# Swapping residues in a minibinder for a DUF1810 domain-containing protein

Target, a DUF1810 domain-containing protein: MNDPFDLARFVEAQQRDYQQALDELRAGAKRSHWIWYVFPQLRGLGRSEMAEHYGISGLDEARAYLAHPLLGPRLEDCARALLLHRARPVRQIMGSPDDLKLRSSMTLFQAAAPQQPLFAEVLQAFYDGEQDAATLQRL

Starting binder and first reference: EESEEEEEEEEAEHRESKAALIDQIKKLKEMRRSARSPEDRRRYRREIRYFARLLRRILRRLARFQ

Computed backbone of the complex, before any changes:
Amino acid sequence: MNDPFDLARFVEAQQRDYQQALDELRAGAKRSHWIWYVFPQLRGLGRSEMAEHYGISGLDEARAYLAHPLLGPRLEDCARALLLHRARPVRQIMGSPDDLKLRSSMTLFQAAAPQQPLFAEVLQAFYDGEQDAATLQRL
Amino acid sequence: EESEEEEEEEEAEHRESKAALIDQIKKLKEMRRSARSPEDRRRYRREIRYFARLLRRILRRLARFQ
């Protein structure tokens, strides 16, 4: 079985609560705890064992994540759900500090797939186009 | 003052991690009980044990903020 990055960890985590996460995003209010495996960020940015376990190791893993037949479309659907609420501050949608984790995640995936406009669109809508410097510095 | 903000952010992340792990372990136990394949039952058992270990580490970290 070719899963060199163990992307299975994301599939397993999402198995029970991906739809709940998507519903909350579409409603414009994150209410439950899914940030680490729905909007993964680069490893080393978070401070918990959860952040380490679901941390993305680099651009190769991020590209594999996007190419995954389940994970890629799910990330895109979640990003589109956020954009339904582009008129609101992202902190009101995601809360603190998950608003910061979202920027880190969108910065990572924009770097992994610059031809996909969706991640840049999220950054533009909620962060004035500003990428997460900590992510870029580590790539 | 930056140290205090960093500690508050760290504590908040551990509390969120704790909540997520409790929920995941509960869901995994339900999935294990209804699993039809021995391979799935073994996988769920491994995940439960791993996440229980992470939960114990997070509980120890949170005790420092009490």

Every structure and outcome here is a computer's prediction, not a laboratory measurement.

## Glu10Val/Arg57Lys/Arg61Gln

Q: Which is predicted to bind more tightly, Glu10Val/Arg57Lys/Arg61Gln or the reference?

A: Neither; they look equivalent, so the reference stays. Val10, in the binder's first helix, still touches target Arg47, and Lys57, in its second, still touches target Glu49. Gln61 gives up a salt bridge to that glutamate at no evident net cost.

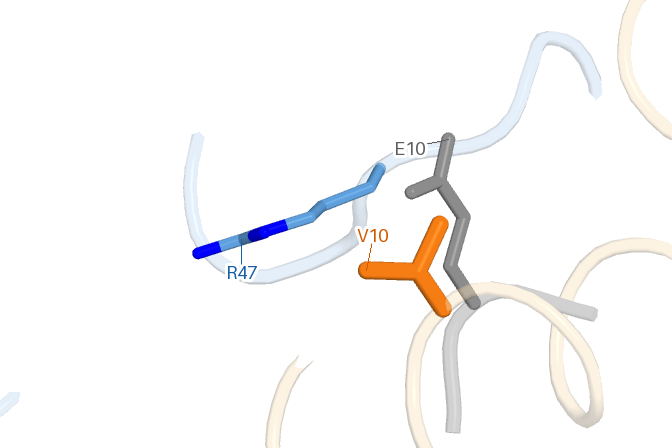
Glu10Val beside target Arg47, with the old side chain gray, the new one orange and the target blue. Dashes in these pictures mark polar contacts in a single prediction; the discussion ignores those that don't recur across predictions.

## Glu9Leu/Ile58Glu

Q: What verdict does Glu9Leu/Ile58Glu earn?

A: Very favourable; predicted binding rises sharply, making this the reference. In helix 2, Ile58 only grazes target Glu49, whereas Glu58 rests against target Ser48 and Glu49 and hydrogen-bonds to the latter's backbone. That bond may outweigh the neighbouring negative charges. Leu9 also adds light contact from helix 1 to target Ser96, Pro97 and Leu100, so neither swap can claim the gain alone.

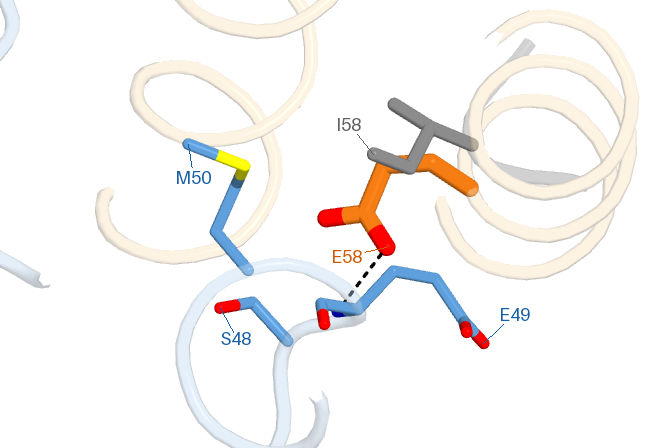
Ile58Glu with target Ser48, Glu49 and Met50.

## Glu16Ala/Arg43Lys/Arg61Lys

Q: Is complex formation favoured or disfavoured by Glu16Ala/Arg43Lys/Arg61Lys?

A: Favoured in the prediction, and all three carry forward. Lys61 keeps arginine's bonds to target Glu49 and the Arg47 backbone, adding a salt bridge to target Glu52. Ala16 stays against target Trp36 but loses a hydrogen bond to target His33, and Lys43 makes no lasting contact. The added charge pairing may explain the gain.

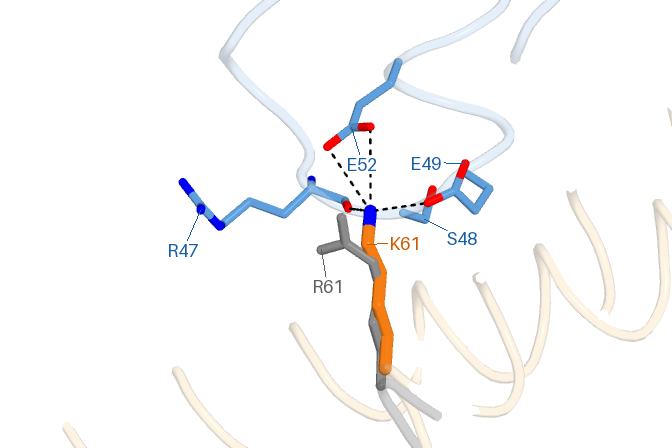
Arg61Lys with target Arg47, Ser48, Glu49 and Glu52.

## Glu13Ala/Met31Val/Tyr44Asn/Lys61Glu

Q: Is Glu13Ala/Met31Val/Tyr44Asn/Lys61Glu affinity-enhancing, affinity-reducing or affinity-neutral?

A: Strongly affinity-reducing, as modelled, and not kept. In helix 1, Ala13 forfeits a hydrogen bond to target Ser48 and a salt bridge to target Lys101, while Val31 loses touch with target Arg16. Glu61 cannot pair with target Glu49 and Glu52. Position 44 has no stable partner either way. The lost salt bridges are plausible causes.

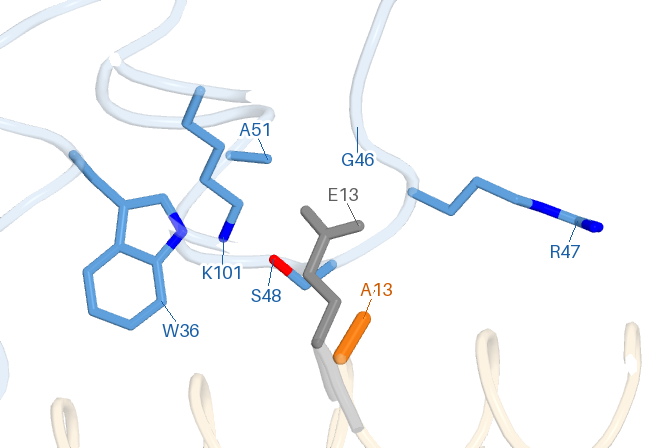
Glu13Ala with target Trp36, Ser48 and Lys101.

## Glu13Leu/Ala20Ser/Lys61His

Q: Does Glu13Leu/Ala20Ser/Lys61His loosen the binder's hold?

A: Yes, the predicted hold is much weaker, and the reference stands. The variant cannot be placed reliably, so its contacts are unknown. Leucine cannot replace Glu13's polar bonds, and mostly uncharged histidine probably substitutes poorly for Lys61. Serine adds polarity where Ala20 meets target Trp36 and Met50.

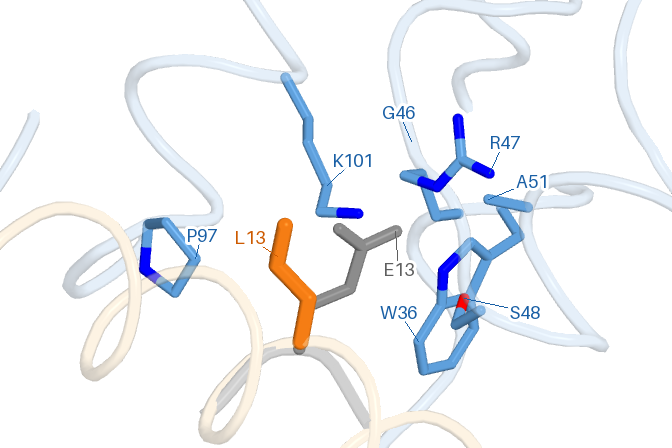
Glu13Leu overlaid on the reference pose, with target Trp36, Ser48 and Lys101.

## Phe51Asn/Leu54Gln

Q: Could Phe51Asn/Leu54Gln boost binding?

A: No, it is expected to reduce binding and is dropped. Both helix 2 residues lie against target His53, and both replacements lose that contact. Gln54's new hydrogen bond to target Glu49 apparently fails to repay the lost hydrophobic packing.

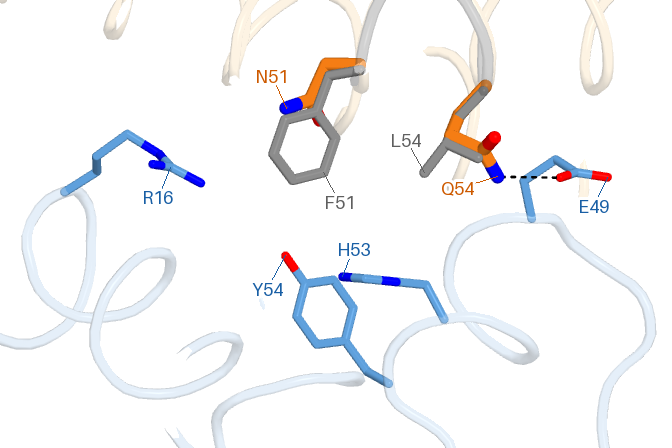
Phe51Asn/Leu54Gln with target Arg16, Glu49, His53 and Tyr54.

## Ser3Thr/Glu13Asp/Ala16Glu/Tyr50Lys

Q: Does Ser3Thr/Glu13Asp/Ala16Glu/Tyr50Lys or the reference bind more tightly?

A: Neither is predicted to lead, so the reference remains. Asp13 preserves the bonds to target Ser48 and Lys101 and adds one to target Trp36. Glu16 regains its bond to target His33 but sits near the target's acidic Asp98. Lys50 touches target His53 without tyrosine's hydrogen bond, and loop residue Thr3 has no partner. Gains and losses may cancel.

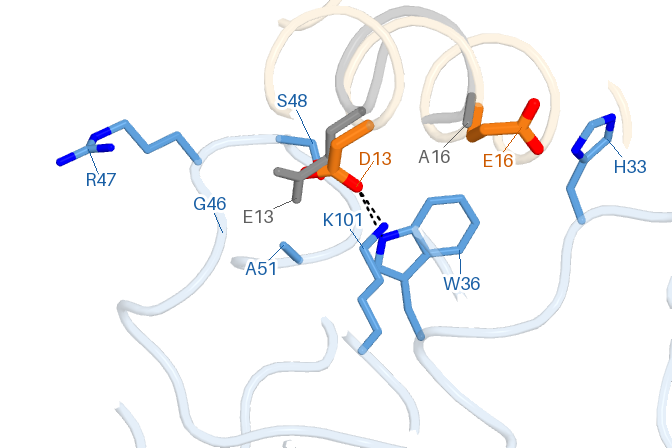
Glu13Asp/Ala16Glu with target His33, Trp36, Ser48 and Lys101.

## Ala12Glu/Ala20Asn

Q: What is the verdict on Ala12Glu/Ala20Asn?

A: Neutral; computed binding is flat, and neither helix 1 swap is kept. Glu12 reaches target Pro97, while Asn20 hydrogen-bonds to target Tyr37 and the His33 backbone but leaves target Met50. New polar bonds may merely offset the cost of shedding water.

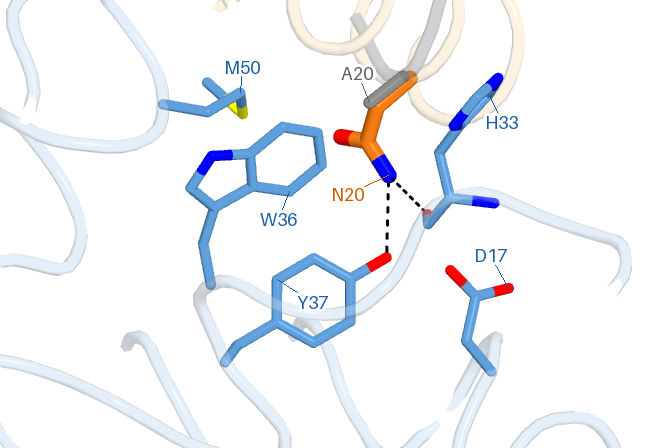
Ala20Asn with target His33, Trp36, Tyr37 and Met50.

## Ala16Leu/Ala20Thr/Phe51Arg/Arg57Lys

Q: Does Ala16Leu/Ala20Thr/Phe51Arg/Arg57Lys favour or disfavour the complex?

A: It is predicted to disfavour it heavily and is discarded. No dependable binding arrangement emerges to show why. The swaps enlarge both alanines facing target Trp36, replace a ring with a charge beside target His53, and shorten a salt-bridge partner of target Glu49.

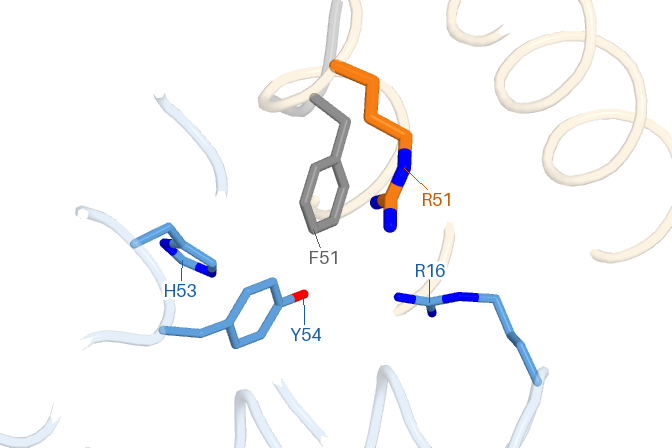
Phe51Arg overlaid on the reference pose, with target Arg16, His53 and Tyr54.

## Glu10Tyr/Ser17Phe/Asp23His/Gln24Trp

Q: How would you categorise Glu10Tyr/Ser17Phe/Asp23His/Gln24Trp?

A: Sharply affinity-reducing in the prediction, so the reference stays. In helix 1, Ser17 hydrogen-bonds to the target's Met50 backbone, and Gln24 to target Arg16, Asp17 and Tyr37, while Glu10 and Asp23 only brush the surface. Large rings at 17 and 24 probably disrupt those bonds, though the variant's placement is too uncertain to confirm this.

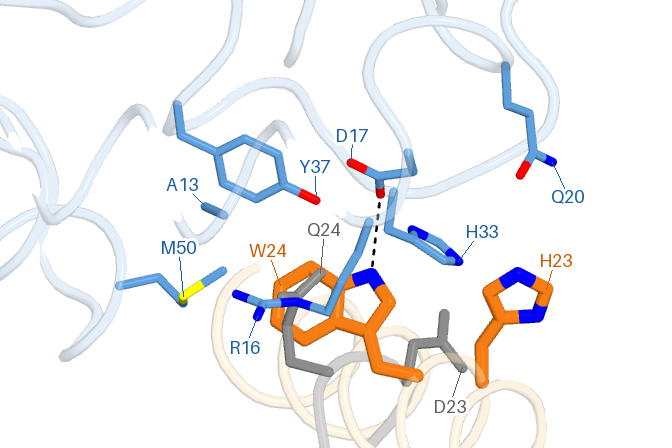
Asp23His/Gln24Trp with target Arg16, Asp17, His33 and Tyr37.

## Glu2Met/Glu13Asp/His14Met/Tyr50Met

Q: Does Glu2Met/Glu13Asp/His14Met/Tyr50Met reduce the hold on the target?

A: No, the modelled hold becomes firmer, and this is now the reference. Loop residue Met2 gains contact with target Arg47, which Met14 covers as histidine does. Asp13 adds a hydrogen bond to target Trp36 and keeps target Ser48 and Lys101, despite nearing target Asp98. Binder Met50 leans on target His53. Since Asp13 also appears in a neutral trial, the methionines may contribute.

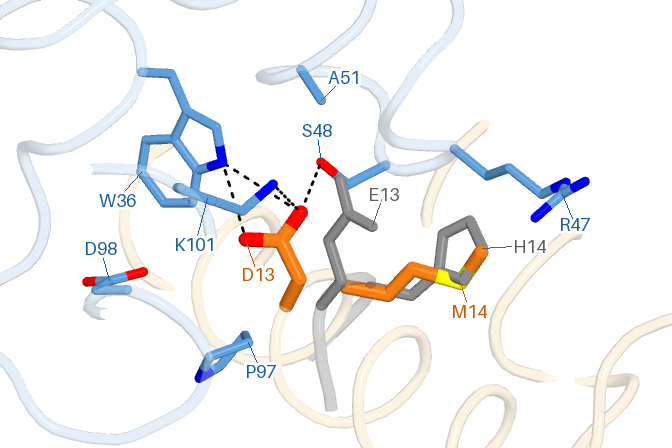
Glu13Asp/His14Met with target Trp36, Arg47, Ser48, Asp98 and Lys101.

## Pro38Arg/Glu47Asp/Leu54Met

Q: Might Pro38Arg/Glu47Asp/Leu54Met raise affinity?

A: No, predicted affinity stays level, and these helix 2 swaps are left behind. Met54 touches target Glu49 as well as His53, but the shorter Asp47 loses a salt bridge to target Arg16. Position 38 remains out of contact.

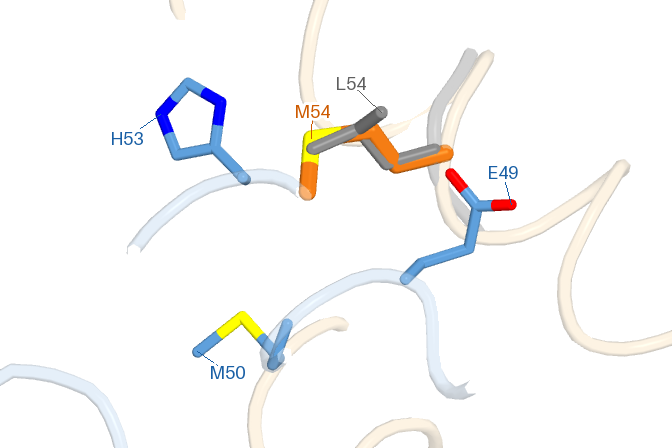
Leu54Met with target Glu49, Met50 and His53.

## Asp13Leu/Ala19Leu

Q: Which binds more tightly, Asp13Leu/Ala19Leu or the reference?

A: The reference does, by prediction, and is retained. Leu13 touches target Pro97 but surrenders the bonds to target Trp36, Ser48 and Lys101. Further along helix 1, Leu19 meets target His33 more fully. Every trial removing the acid at 13 fares poorly, suggesting that its polar network matters.

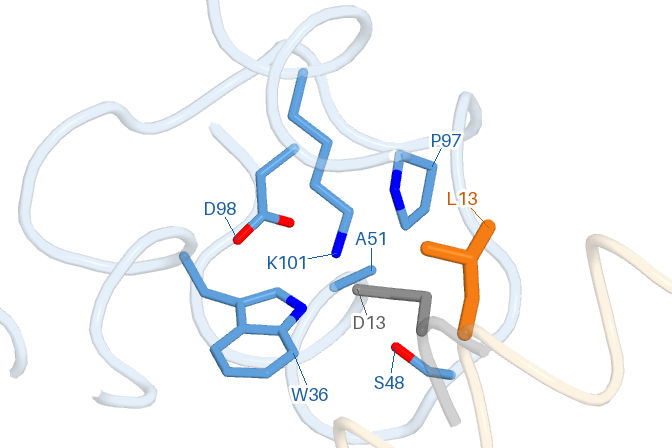
Asp13Leu with target Trp36, Ser48, Pro97 and Lys101.

## Glu47Asp/Leu54Met

Q: What verdict goes to Glu47Asp/Leu54Met?

A: Neutral; modelled binding is flat and the reference is unchanged. Again Asp47 loses its bridge to target Arg16 while Met54 gains target Glu49. The matching result without Pro38Arg suggests that swap matters little.

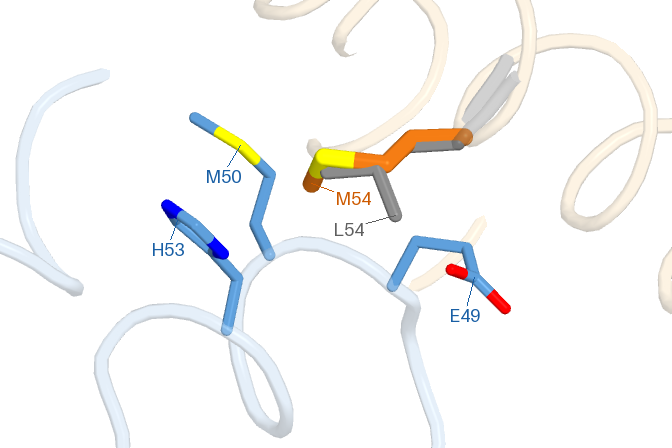
Leu54Met beside target Glu49, Met50 and His53.

## Leu21Ser/Met31Phe/Glu47Tyr

Q: Is complex formation helped or hindered by Leu21Ser/Met31Phe/Glu47Tyr?

A: Neither, as computed, so nothing carries forward. Ser21 in helix 1 largely lets go of target Met50, while Phe31 spans target Gln15 and Arg16. Tyr47 removes a like charge beside target Glu12, but also the bridge to target Arg16. These trades seem to balance.

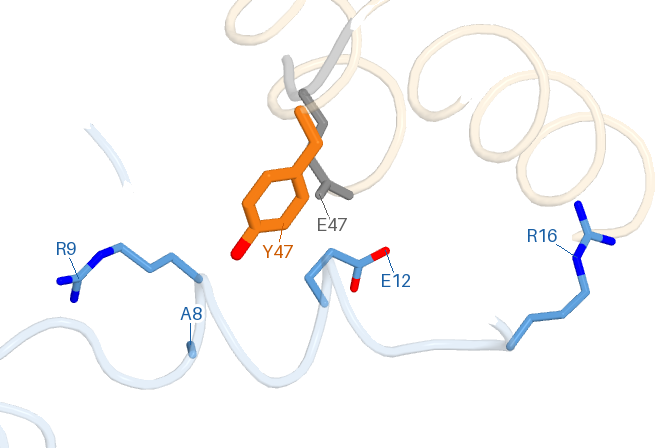
Glu47Tyr with target Ala8, Arg9, Glu12 and Arg16.

## Met14His/Arg57Asn/Glu58His

Q: Does Met14His/Arg57Asn/Glu58His enhance affinity, reduce it or leave it alone?

A: It greatly reduces predicted affinity and is set aside. His14 loses target Arg47, and Asn57 loses salt bridges to target Glu49 and Glu52. His58 hydrogen-bonds to the target backbone at Glu49 and Met50, so the contacts point more toward the other two swaps, without isolating either.

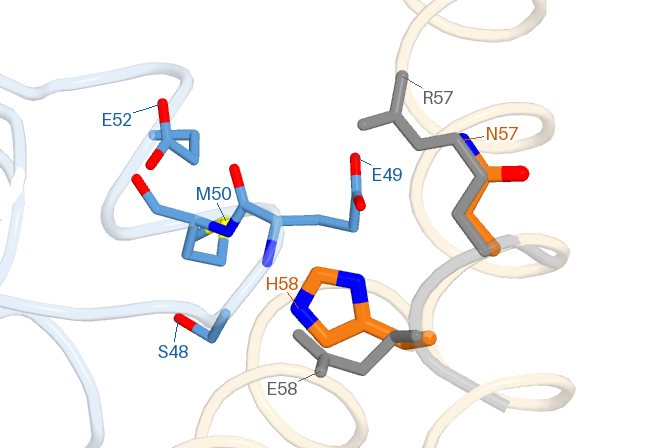
Arg57Asn/Glu58His with target Ser48, Glu49, Met50 and Glu52.

## Glu10Ser/Arg57Lys/Glu58Arg

Q: Does Glu10Ser/Arg57Lys/Glu58Arg weaken the grip?

A: Yes, the predicted grip weakens greatly, and the reference stays. The binder sits differently, with these positions leaving target Arg47, Ser48, Glu49 and Glu52, and Arg58 just skimming target His33. The first trial tolerates Lys57 and a change at 10, so losing Glu58 is the likelier cause.

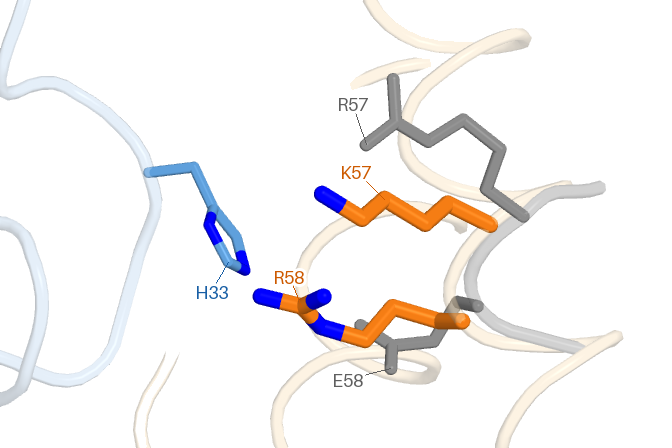
Arg57Lys/Glu58Arg with target His33, the reference overlaid on the variant's pose.

## Phe51Trp/Leu54Glu

Q: Could Phe51Trp/Leu54Glu strengthen binding?

A: No, expected binding falls steeply, and the pair is rejected. The binder shifts, putting Trp51 against target His33, Trp36, Tyr37 and Met50, and Glu54 against target Trp36 instead of His53. As with glutamine, a polar residue at 54 may suit the original site poorly, though position 51 changes in both trials.

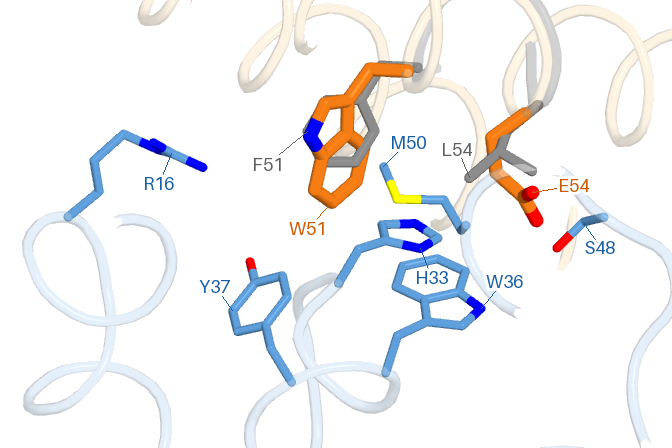
Phe51Trp/Leu54Glu with target His33, Trp36, Tyr37 and Met50, the reference overlaid on the variant's pose.

## The resulting design

The best design, predicted to bind far better than the start, carries Glu2Met/Glu9Leu/Glu13Asp/His14Met/Glu16Ala/Arg43Lys/Tyr50Met/Ile58Glu/Arg61Lys.

Its sequence: EMSEEEEELEEADMRASKAALIDQIKKLKEMRRSARSPEDRRKYRREIRMFARLLRRELRKLARFQ

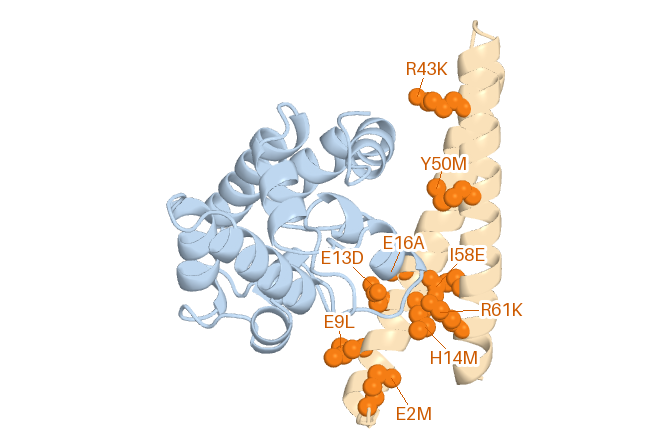
The final complex, with the target pale blue, the binder pale orange and changed side chains as orange spheres.

## What this target wants

Because swaps come in groups, each preference is an inference. On binder helix 1, the predictions favour Asp or Glu at 13 for target Ser48 and Lys101, compact residues at 17 and 20 near target Trp36 and Met50, and hydrogen-bonding Gln24. Binder methionines at 2 and 14 appear to suit target Arg47.

On helix 2, they favour Glu58 for the target's Glu49 backbone, positive charges at 57 and 61 for target Glu49 and Glu52 (though Gln61 is tolerated in the starting design), and Phe51 with Leu or Met at 54 near target His53.

They disfavour combinations that remove the acid at 13, put large rings at 17 and 24, make 54 polar, or reverse the charge at 58 or 61.